Designing a minibinder against FabZ

The target is FabZ, the 3-hydroxyacyl-[acyl-carrier-protein] dehydratase of bacterial fatty acid synthesis. The site spans a stretch of its beta strand, neighboring helical residues, and loops bearing histidine, proline and aromatic side chains.

Target sequence: MTVETAVLQSADIMKILETLPHRYPFLMVDRIVEIDGDRSAIGIKNVTANEPHFLGHFPNAPVMPGVLIIEGMAQTAGAICCMSMGGGVPQLVYFMTIDNAKFRKPVLPGDRLEYHVTKVKQRGNIWRFDCVAKVDEAKVAEATVSAMLVPREPS

Starting binder, 66 residues: GSYYYFYYYQYYYYDDDGEKVIVHIVLFIWEDDKGYLYSLLSTYYLKKNEDGDYDIKVDKKYERLN

Folding the sequences together gives this model.
Amino acid sequence: MTVETAVLQSADIMKILETLPHRYPFLMVDRIVEIDGDRSAIGIKNVTANEPHFLGHFPNAPVMPGVLIIEGMAQTAGAICCMSMGGGVPQLVYFMTIDNAKFRKPVLPGDRLEYHVTKVKQRGNIWRFDCVAKVDEAKVAEATVSAMLVPREPS
Amino acid sequence: GSYYYFYYYQYYYYDDDGEKVIVHIVLFIWEDDKGYLYSLLSTYYLKKNEDGDYDIKVDKKYERLN
Repeated sequence: MTVETAVLQSADIMKILETLPHRYPFLMVDRIVEIDGDRSAIGIKNVTANEPHFLGHFPNAPVMPGVLIIEGMAQTAGAICCMSMGGGVPQLVYFMTIDNAKFRKPVLPGDRLEYHVTKVKQRGNIWRFDCVAKVDEAKVAEATVSAMLVPREPS
Repeated sequence: GSYYYFYYYQYYYYDDDGEKVIVHIVLFIWEDDKGYLYSLLSTYYLKKNEDGDYDIKVDKKYERLN
């Protein structure tokens, strides 16, 4: 049944921590909303001044590194893929490719960063998402990401 | 398990063709609940393409340290 008005799911921080092994300070997503299975979702990160990457980028002008925006988009995509598989074991996102990355506007402490991810292709545990990052409805970054989920090694 | 260390660094260089390559290094080291230490080292190499976008090559190395 196709239902255009179906209520989409969301994931709070506790669900994200159950799904991904990423932790402070590498976890780049606080909440995921509008989850449509493993096809699309919006990840949300509240960017704050006390994040460690601002020490190196840049000492007198804090700007979120573009590659960490891409990490957040990949973490969002990986989380919805992991949740759709029935979960259980937290998994790392292993990048295969990042294509046509564009960094349009700086992302600053105080910004509410949205990671809009849409799956375009999947083969097994390898997937490809078109990703757009937004702040206040404006595109700040975009990229196409191919990645796979890799289980965190239990001991 | 908990994390242990996070390191972020960036630099750039010019390759043999004179093109600027921006490098981002992200190191994450953490400990699991059994005391094993793990690392994930991510190195991003950014080059502008003909459209003014970046093509990014990523090298990720995941290993147990002890």

The binder meets this site with four strands. Every structure and effect on binding here is a computed estimate, not a measurement. Each step makes replacements in the best binder so far, called the parent. Residues belong to the binder unless marked as the target's or FabZ's.

1. Problem: How does Ile56Leu change affinity for the target? Solution: It is predicted to lower it. In the parent, Ile56 on the fourth strand rests against target Ile98 and Ala101. The variant cannot be placed reliably, so its contacts offer no explanation. Isoleucine stays.

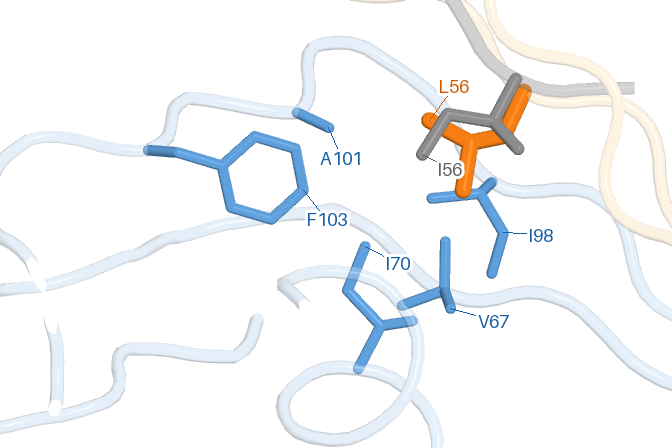
Ile56Leu near target Ile98, Ala101 and Phe103, with the old side chain gray, the new one orange and target residues blue. Throughout, dashed lines are the polar contacts of just the one model drawn; the description keeps to bonds found in a majority of the models.

2. Problem: How does Tyr44Trp/Lys60Gln compare with the parent in affinity? Solution: It outperforms the parent in the prediction and is carried forward. Both old residues make polar links to target Glu71, and both links go. On the third strand, Trp44 keeps target Val67 and Ile98 and adds Ile70 and Phe95. On the fourth, Gln60 hydrogen-bonds with the target strand at Tyr94 and Phe95. A larger ring plausibly suits this hydrophobic patch, and an amide the backbone beside it, but neither replacement is tested alone.

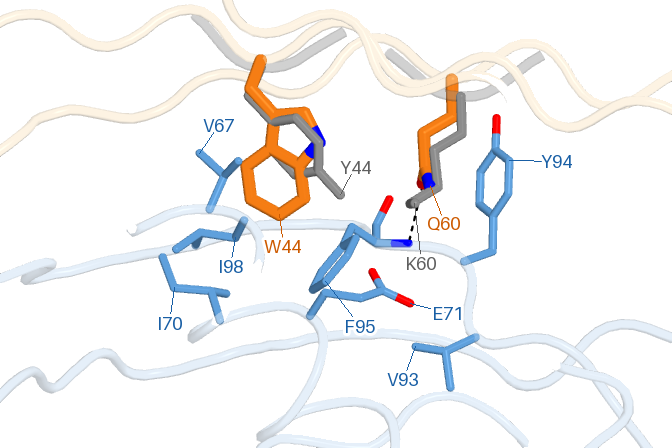
Tyr44Trp/Lys60Gln with target Val67, Ile70, Glu71, Tyr94, Phe95 and Ile98.

3. Problem: Does His24Leu/Leu46Lys bind better or less well than the parent? Solution: Less well, by prediction, so the parent stands. His24 on the second strand and Leu46 on the third both touch target Val67, and Leu46 also meets target Phe103. No dependable pose emerges for the variant. Burying lysine's charge there could be costly, though the two effects cannot be separated.

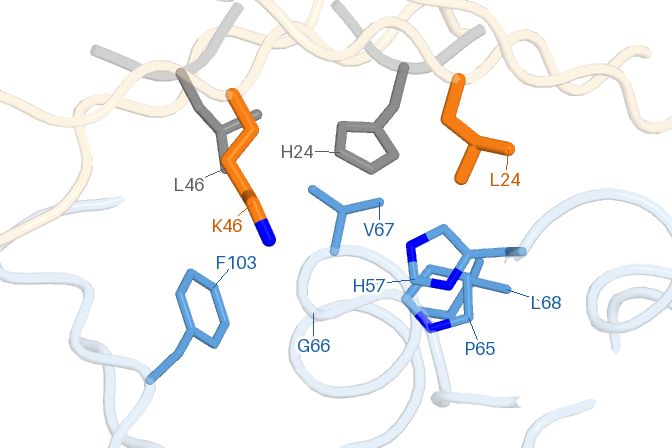
His24Leu/Leu46Lys near target His57, Val67 and Phe103.

4. Problem: How does Tyr54Phe/Tyr62Asn rate as a change to binding? Solution: Most likely neutral, as modelled, and it is not kept. On the fourth strand, Phe54 preserves the backbone hydrogen bond to target Ala101 and the contact with target Phe103, apparently needing no hydroxyl. Asn62 retains only target Pro154, giving up tyrosine's hydrogen bonds and its contacts with FabZ's Leu92, Val150 and Arg152. Why that loss goes unpenalized is unclear.

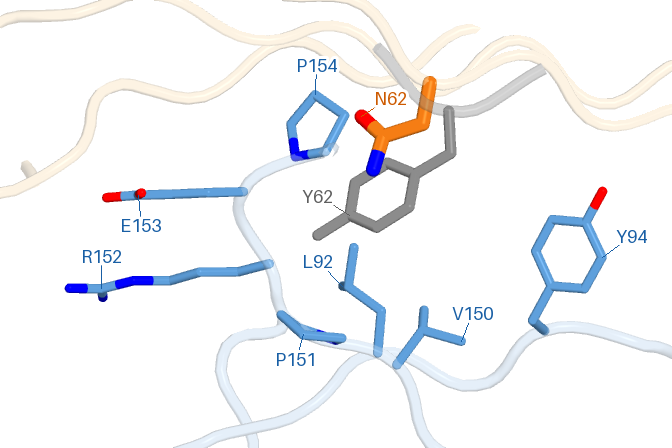
Tyr62Asn with target Leu92, Val150, Arg152 and Pro154.

5. Problem: Does Glu63Trp alter binding? Solution: No, predicted binding is about the same, and the parent remains. Glu63, on the fourth strand, only grazes target Pro154, and tryptophan finds no lasting partner. A large hydrophobic ring presumably offers little without a surface to cover.

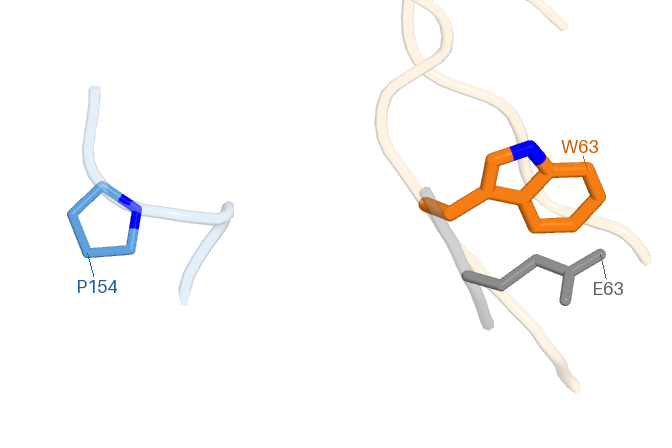
Glu63Trp near target Pro154.

6. Problem: How does Tyr4Phe/Arg64Glu change affinity? Solution: Computed affinity hardly moves, and neither replacement is adopted. On the first strand, Phe4 settles against target Tyr24 and Pro25, in a loop that tyrosine only brushes. Glu64 loses arginine's faint contact with target Pro154. Other contacts come and go, perhaps cancelling out.

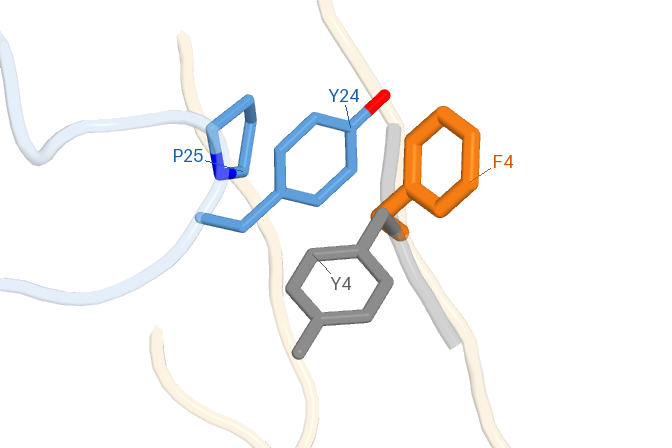
Tyr4Phe beside target Tyr24 and Pro25, with the old binder overlaid on the new pose.

7. Problem: How does Phe28Trp compare with the parent? Solution: Its predicted affinity is higher, and it becomes the parent. Phe28, on the second strand, contacts only target Phe26, while tryptophan also reaches target His22 and Arg23. The broader indole ring probably helps by covering more of this loop.

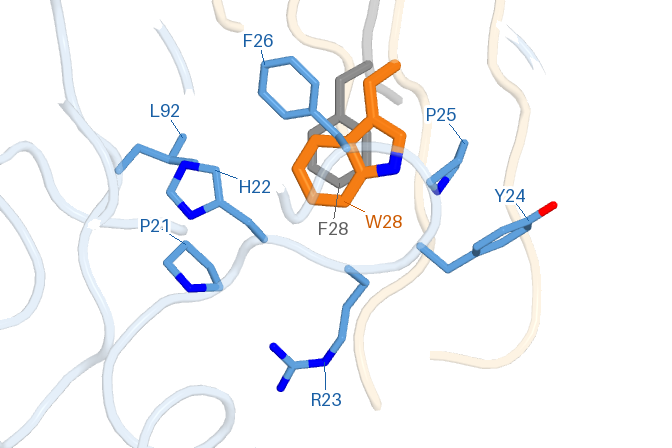
Phe28Trp with target His22, Arg23 and Phe26.

8. Problem: Does Asp32His/Gln60Ser bind better or less well than the parent? Solution: Far less well in the prediction, and it is dropped. His32 removes a negative charge near target Glu153 but makes no stable contact. Ser60 keeps the backbone hydrogen bond to target Tyr94, yet loses glutamine's packing and hydrogen bond with target Phe95. The whole binder also shifts. Serine may be too short to bridge the gap, although His32 could share the blame.

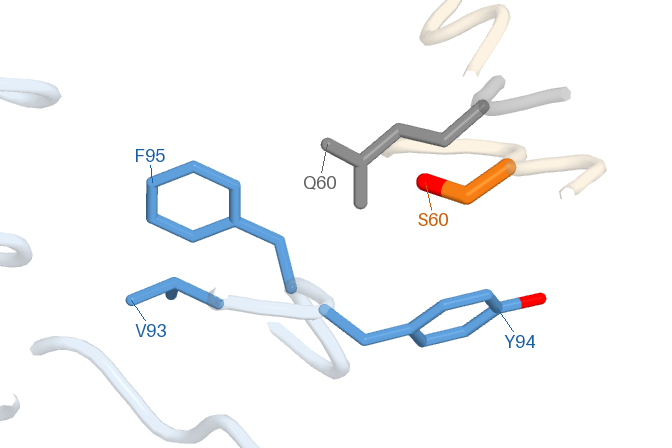
Gln60Ser beside target Val93, Tyr94 and Phe95.

9. Problem: How does Gln10Glu/Tyr38Glu rate as a change to binding? Solution: It is expected to be neutral, so the parent stays. On the first strand, Glu10 keeps the hydrogen bond to target His57 but loses target Phe58. On the third, Glu38 trades tyrosine's glancing contacts for a salt bridge with target Arg152. Such pairs often yield little, since water already solvates both charges well.

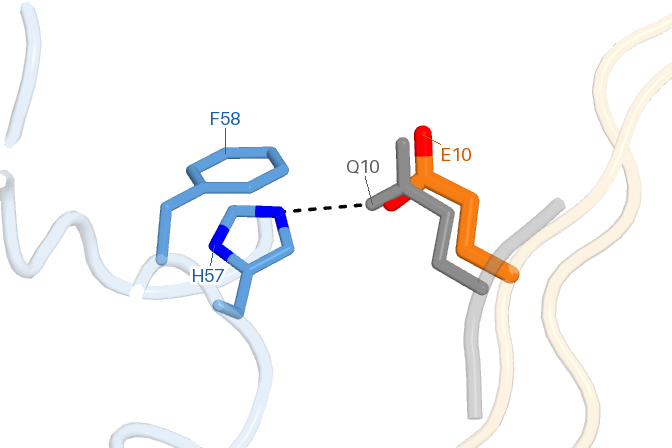
Gln10Glu with target His57 and Phe58.

10. Problem: Does Leu65Ile alter binding? Solution: No, modelled binding is essentially unchanged, and leucine stays. Neither side chain holds a contact with FabZ from this terminal loop, which probably explains the indifference.

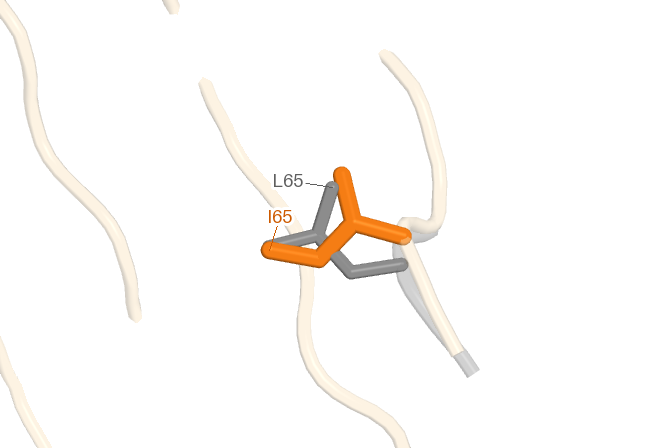
Leu65Ile, with no target residue near enough to draw.

11. Problem: How does His24Asn change affinity? Solution: It is predicted to raise it greatly, and the variant becomes the parent. Asparagine touches target Val67 as histidine does, while Phe6 gains target His53 and Val26 gains target Leu68. A smaller polar residue may let the neighboring strands seat more closely, though these contacts do not fully explain so large a gain.

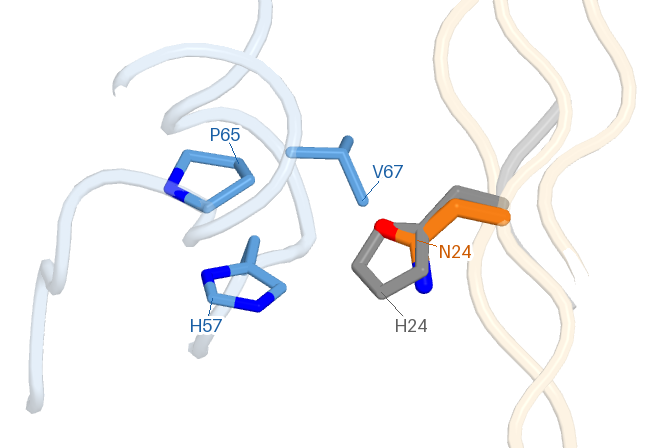
His24Asn near target His57, Pro65 and Val67.

12. Problem: How does Gln10Glu alone compare with the parent? Solution: It closely matches the parent's predicted affinity and is not retained. Both residues lie against target His57 and hydrogen-bond to it. They have similar reach and both can accept a hydrogen bond, so the charge seems to add little.

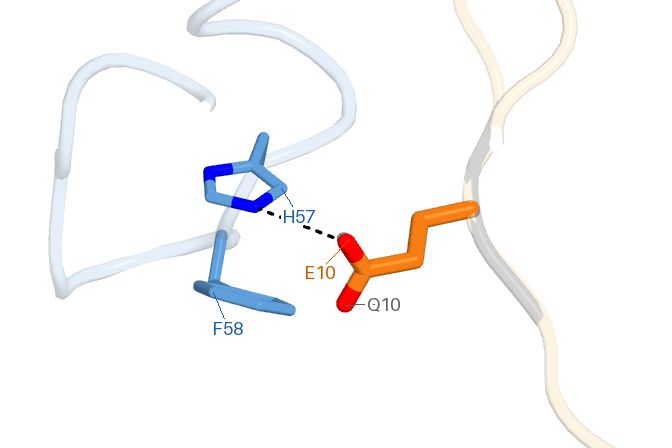
Gln10Glu beside target His57 and Phe58.

13. Problem: Does Val58Ile bind better or less well than the parent? Solution: About as well, by prediction, so valine remains. On the fourth strand, valine just reaches target Ile98, whereas isoleucine's extra carbon brings it against both Phe95 and Ile98 of FabZ. Meanwhile Ile56 loses target Phe103 and Gln10 no longer rests on target His57, possibly offsetting the gain.

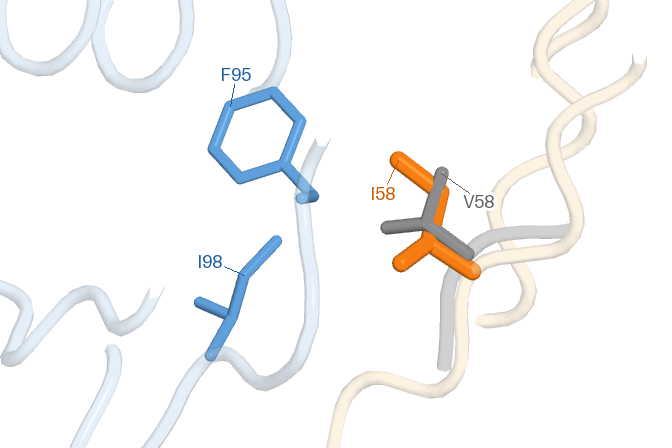
Val58Ile with target Phe95 and Ile98.

14. Problem: How does Ser2Tyr/Gln10Glu rate as a change to binding? Solution: Most likely neutral, as computed, and the parent stands. Loop position 2 has no persistent contact with FabZ as either serine or tyrosine, and Glu10 again reproduces glutamine's interactions with target His57.

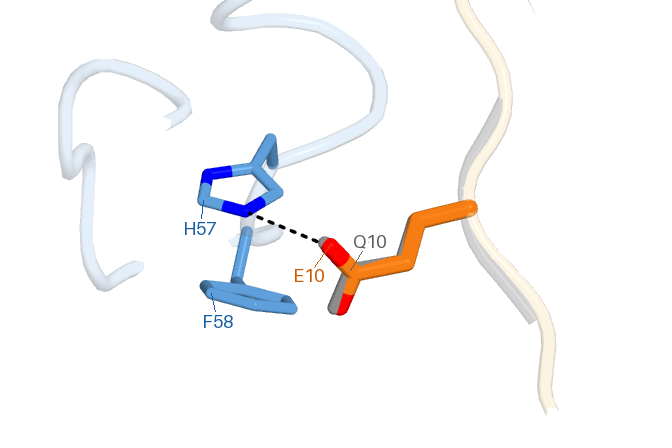
Gln10Glu near target His57 and Phe58.

15. Problem: Does Thr43Ile alter binding? Solution: No appreciable change is predicted, and threonine stays. Although next to Trp44, neither residue engages the target steadily. Side chains alternate between the faces of a strand, so this one probably points away.

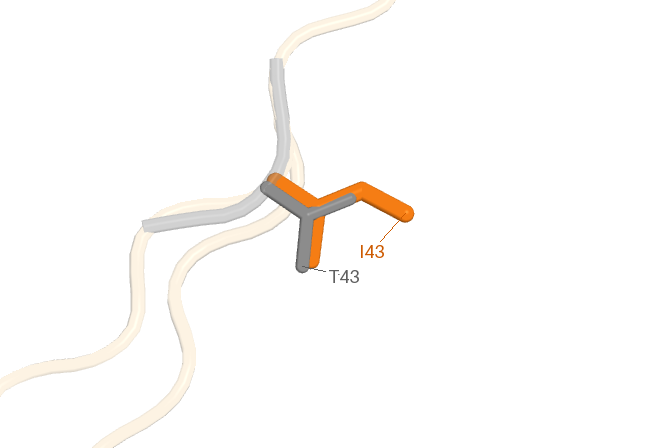
Thr43Ile, with no target residue within drawing range.

16. Problem: How does Leu46Trp change affinity? Solution: It is predicted to lower it sharply, and leucine is kept. Tryptophan retains leucine's contacts with target Val67 and Phe103 and adds target Gly66. However, Gln10, Val26 and Ile56 lose their packing against FabZ's His57, Leu68 and Phe103, respectively. The bulky ring may prop the surfaces apart. With the lysine variant of step 3, this suggests a preference for a moderate, nonpolar side chain.

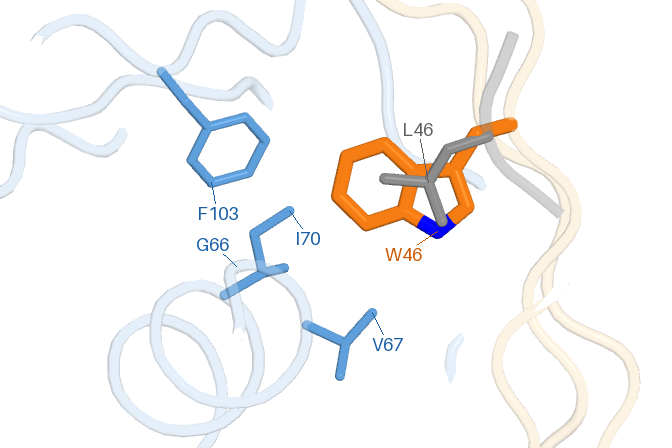
Leu46Trp with target Gly66, Val67, Ile70 and Phe103.

17. Problem: How does Ile56Leu compare with the present parent? Solution: It falls short in predicted affinity, as in step 1, and is dropped. Leucine meets the same target residues as isoleucine: Ile98, Ala101 and Phe103. Elsewhere, Val58 gains target Phe95, but Tyr4 loses target Tyr24 and Pro25, and Phe6 loses target His53. Moving the side chain's branch point may subtly change how the sheet sits.

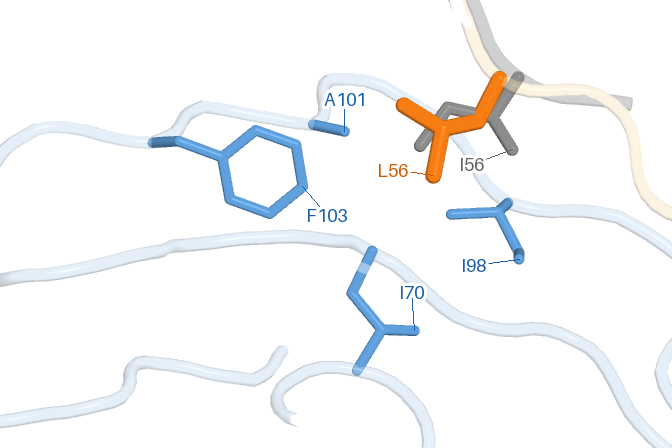
Ile56Leu with target Ile70, Ile98, Ala101 and Phe103.

18. Problem: Does Phe6Val/Tyr8Gln bind better or less well than the parent? Solution: Far less well, as modelled, so both first-strand rings stay. Val6 holds target Pro25 but loses target Pro52 and His53. Gln8 merely skims FabZ's His53, His57 and Pro65, against which tyrosine lies. Flat aromatic faces suit proline and histidine rings, so lost packing is a plausible cause, though each replacement's share is unknown.

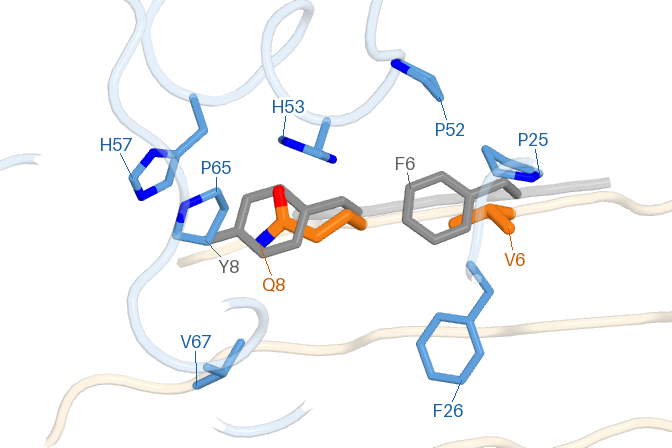
Phe6Val/Tyr8Gln with target Pro25, Pro52, His53, His57 and Pro65.

19. Problem: How does Trp28Phe rate as a change to binding? Solution: It is predicted to be harmful, and tryptophan stays. Phenylalanine keeps target Phe26 but gives up target His22 and Arg23. This reverses step 7 and supports the idea that covering that loop matters.

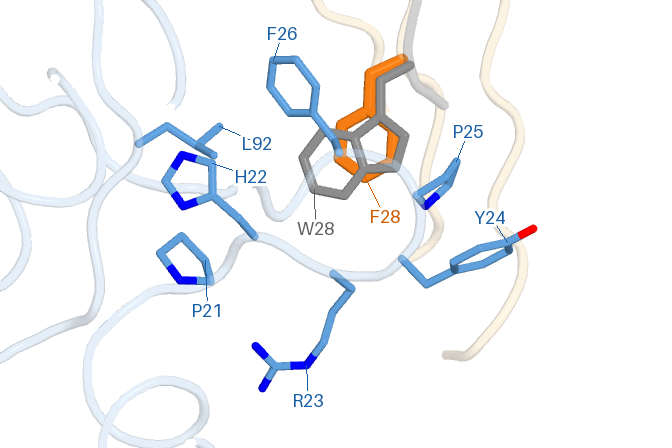
Trp28Phe with target His22, Arg23 and Phe26.

The best design overall carries His24Asn/Phe28Trp/Tyr44Trp/Lys60Gln. It is predicted to bind far better than the starting binder, and its interface is modelled with confidence.

Final binder: GSYYYFYYYQYYYYDDDGEKVIVNIVLWIWEDDKGYLYSLLSTWYLKKNEDGDYDIKVDQKYERLN

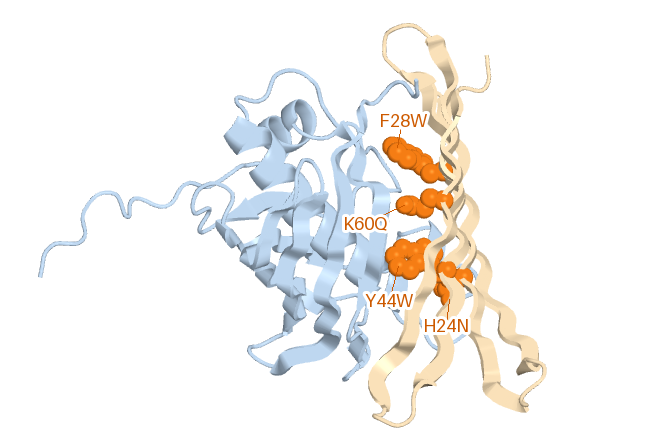
The final complex, with the target pale blue, the binder pale orange and side chains that differ from the start as orange spheres.

Against FabZ, the predictions favor closely fitted hydrophobic side chains on the patch formed by target Val67, Ile70, Phe95, Ile98 and Phe103: a large aromatic at binder position 44, leucine at 46 and beta-branched isoleucine at 56. Alongside them, the Tyr54 backbone and Gln60 hydrogen-bond to the target strand, though the benefit of Trp44 and Gln60 is seen only as a pair. At position 24, compact asparagine is strongly preferred to histidine. The target's proline- and histidine-bearing surfaces appear to call for rings, with tryptophan at binder position 28 and aromatics at 6 and 8.

The predictions disfavor extra bulk at 46, leucine at 56 and a smaller ring at 28. Paired replacements also caution against a charge at 46, a short side chain at 60 and removing both rings at 6 and 8. Position 10 accepts glutamine or glutamate, and 58 valine or isoleucine, while the replacements tried at or beyond the edge of the interface bring no clear predicted gain.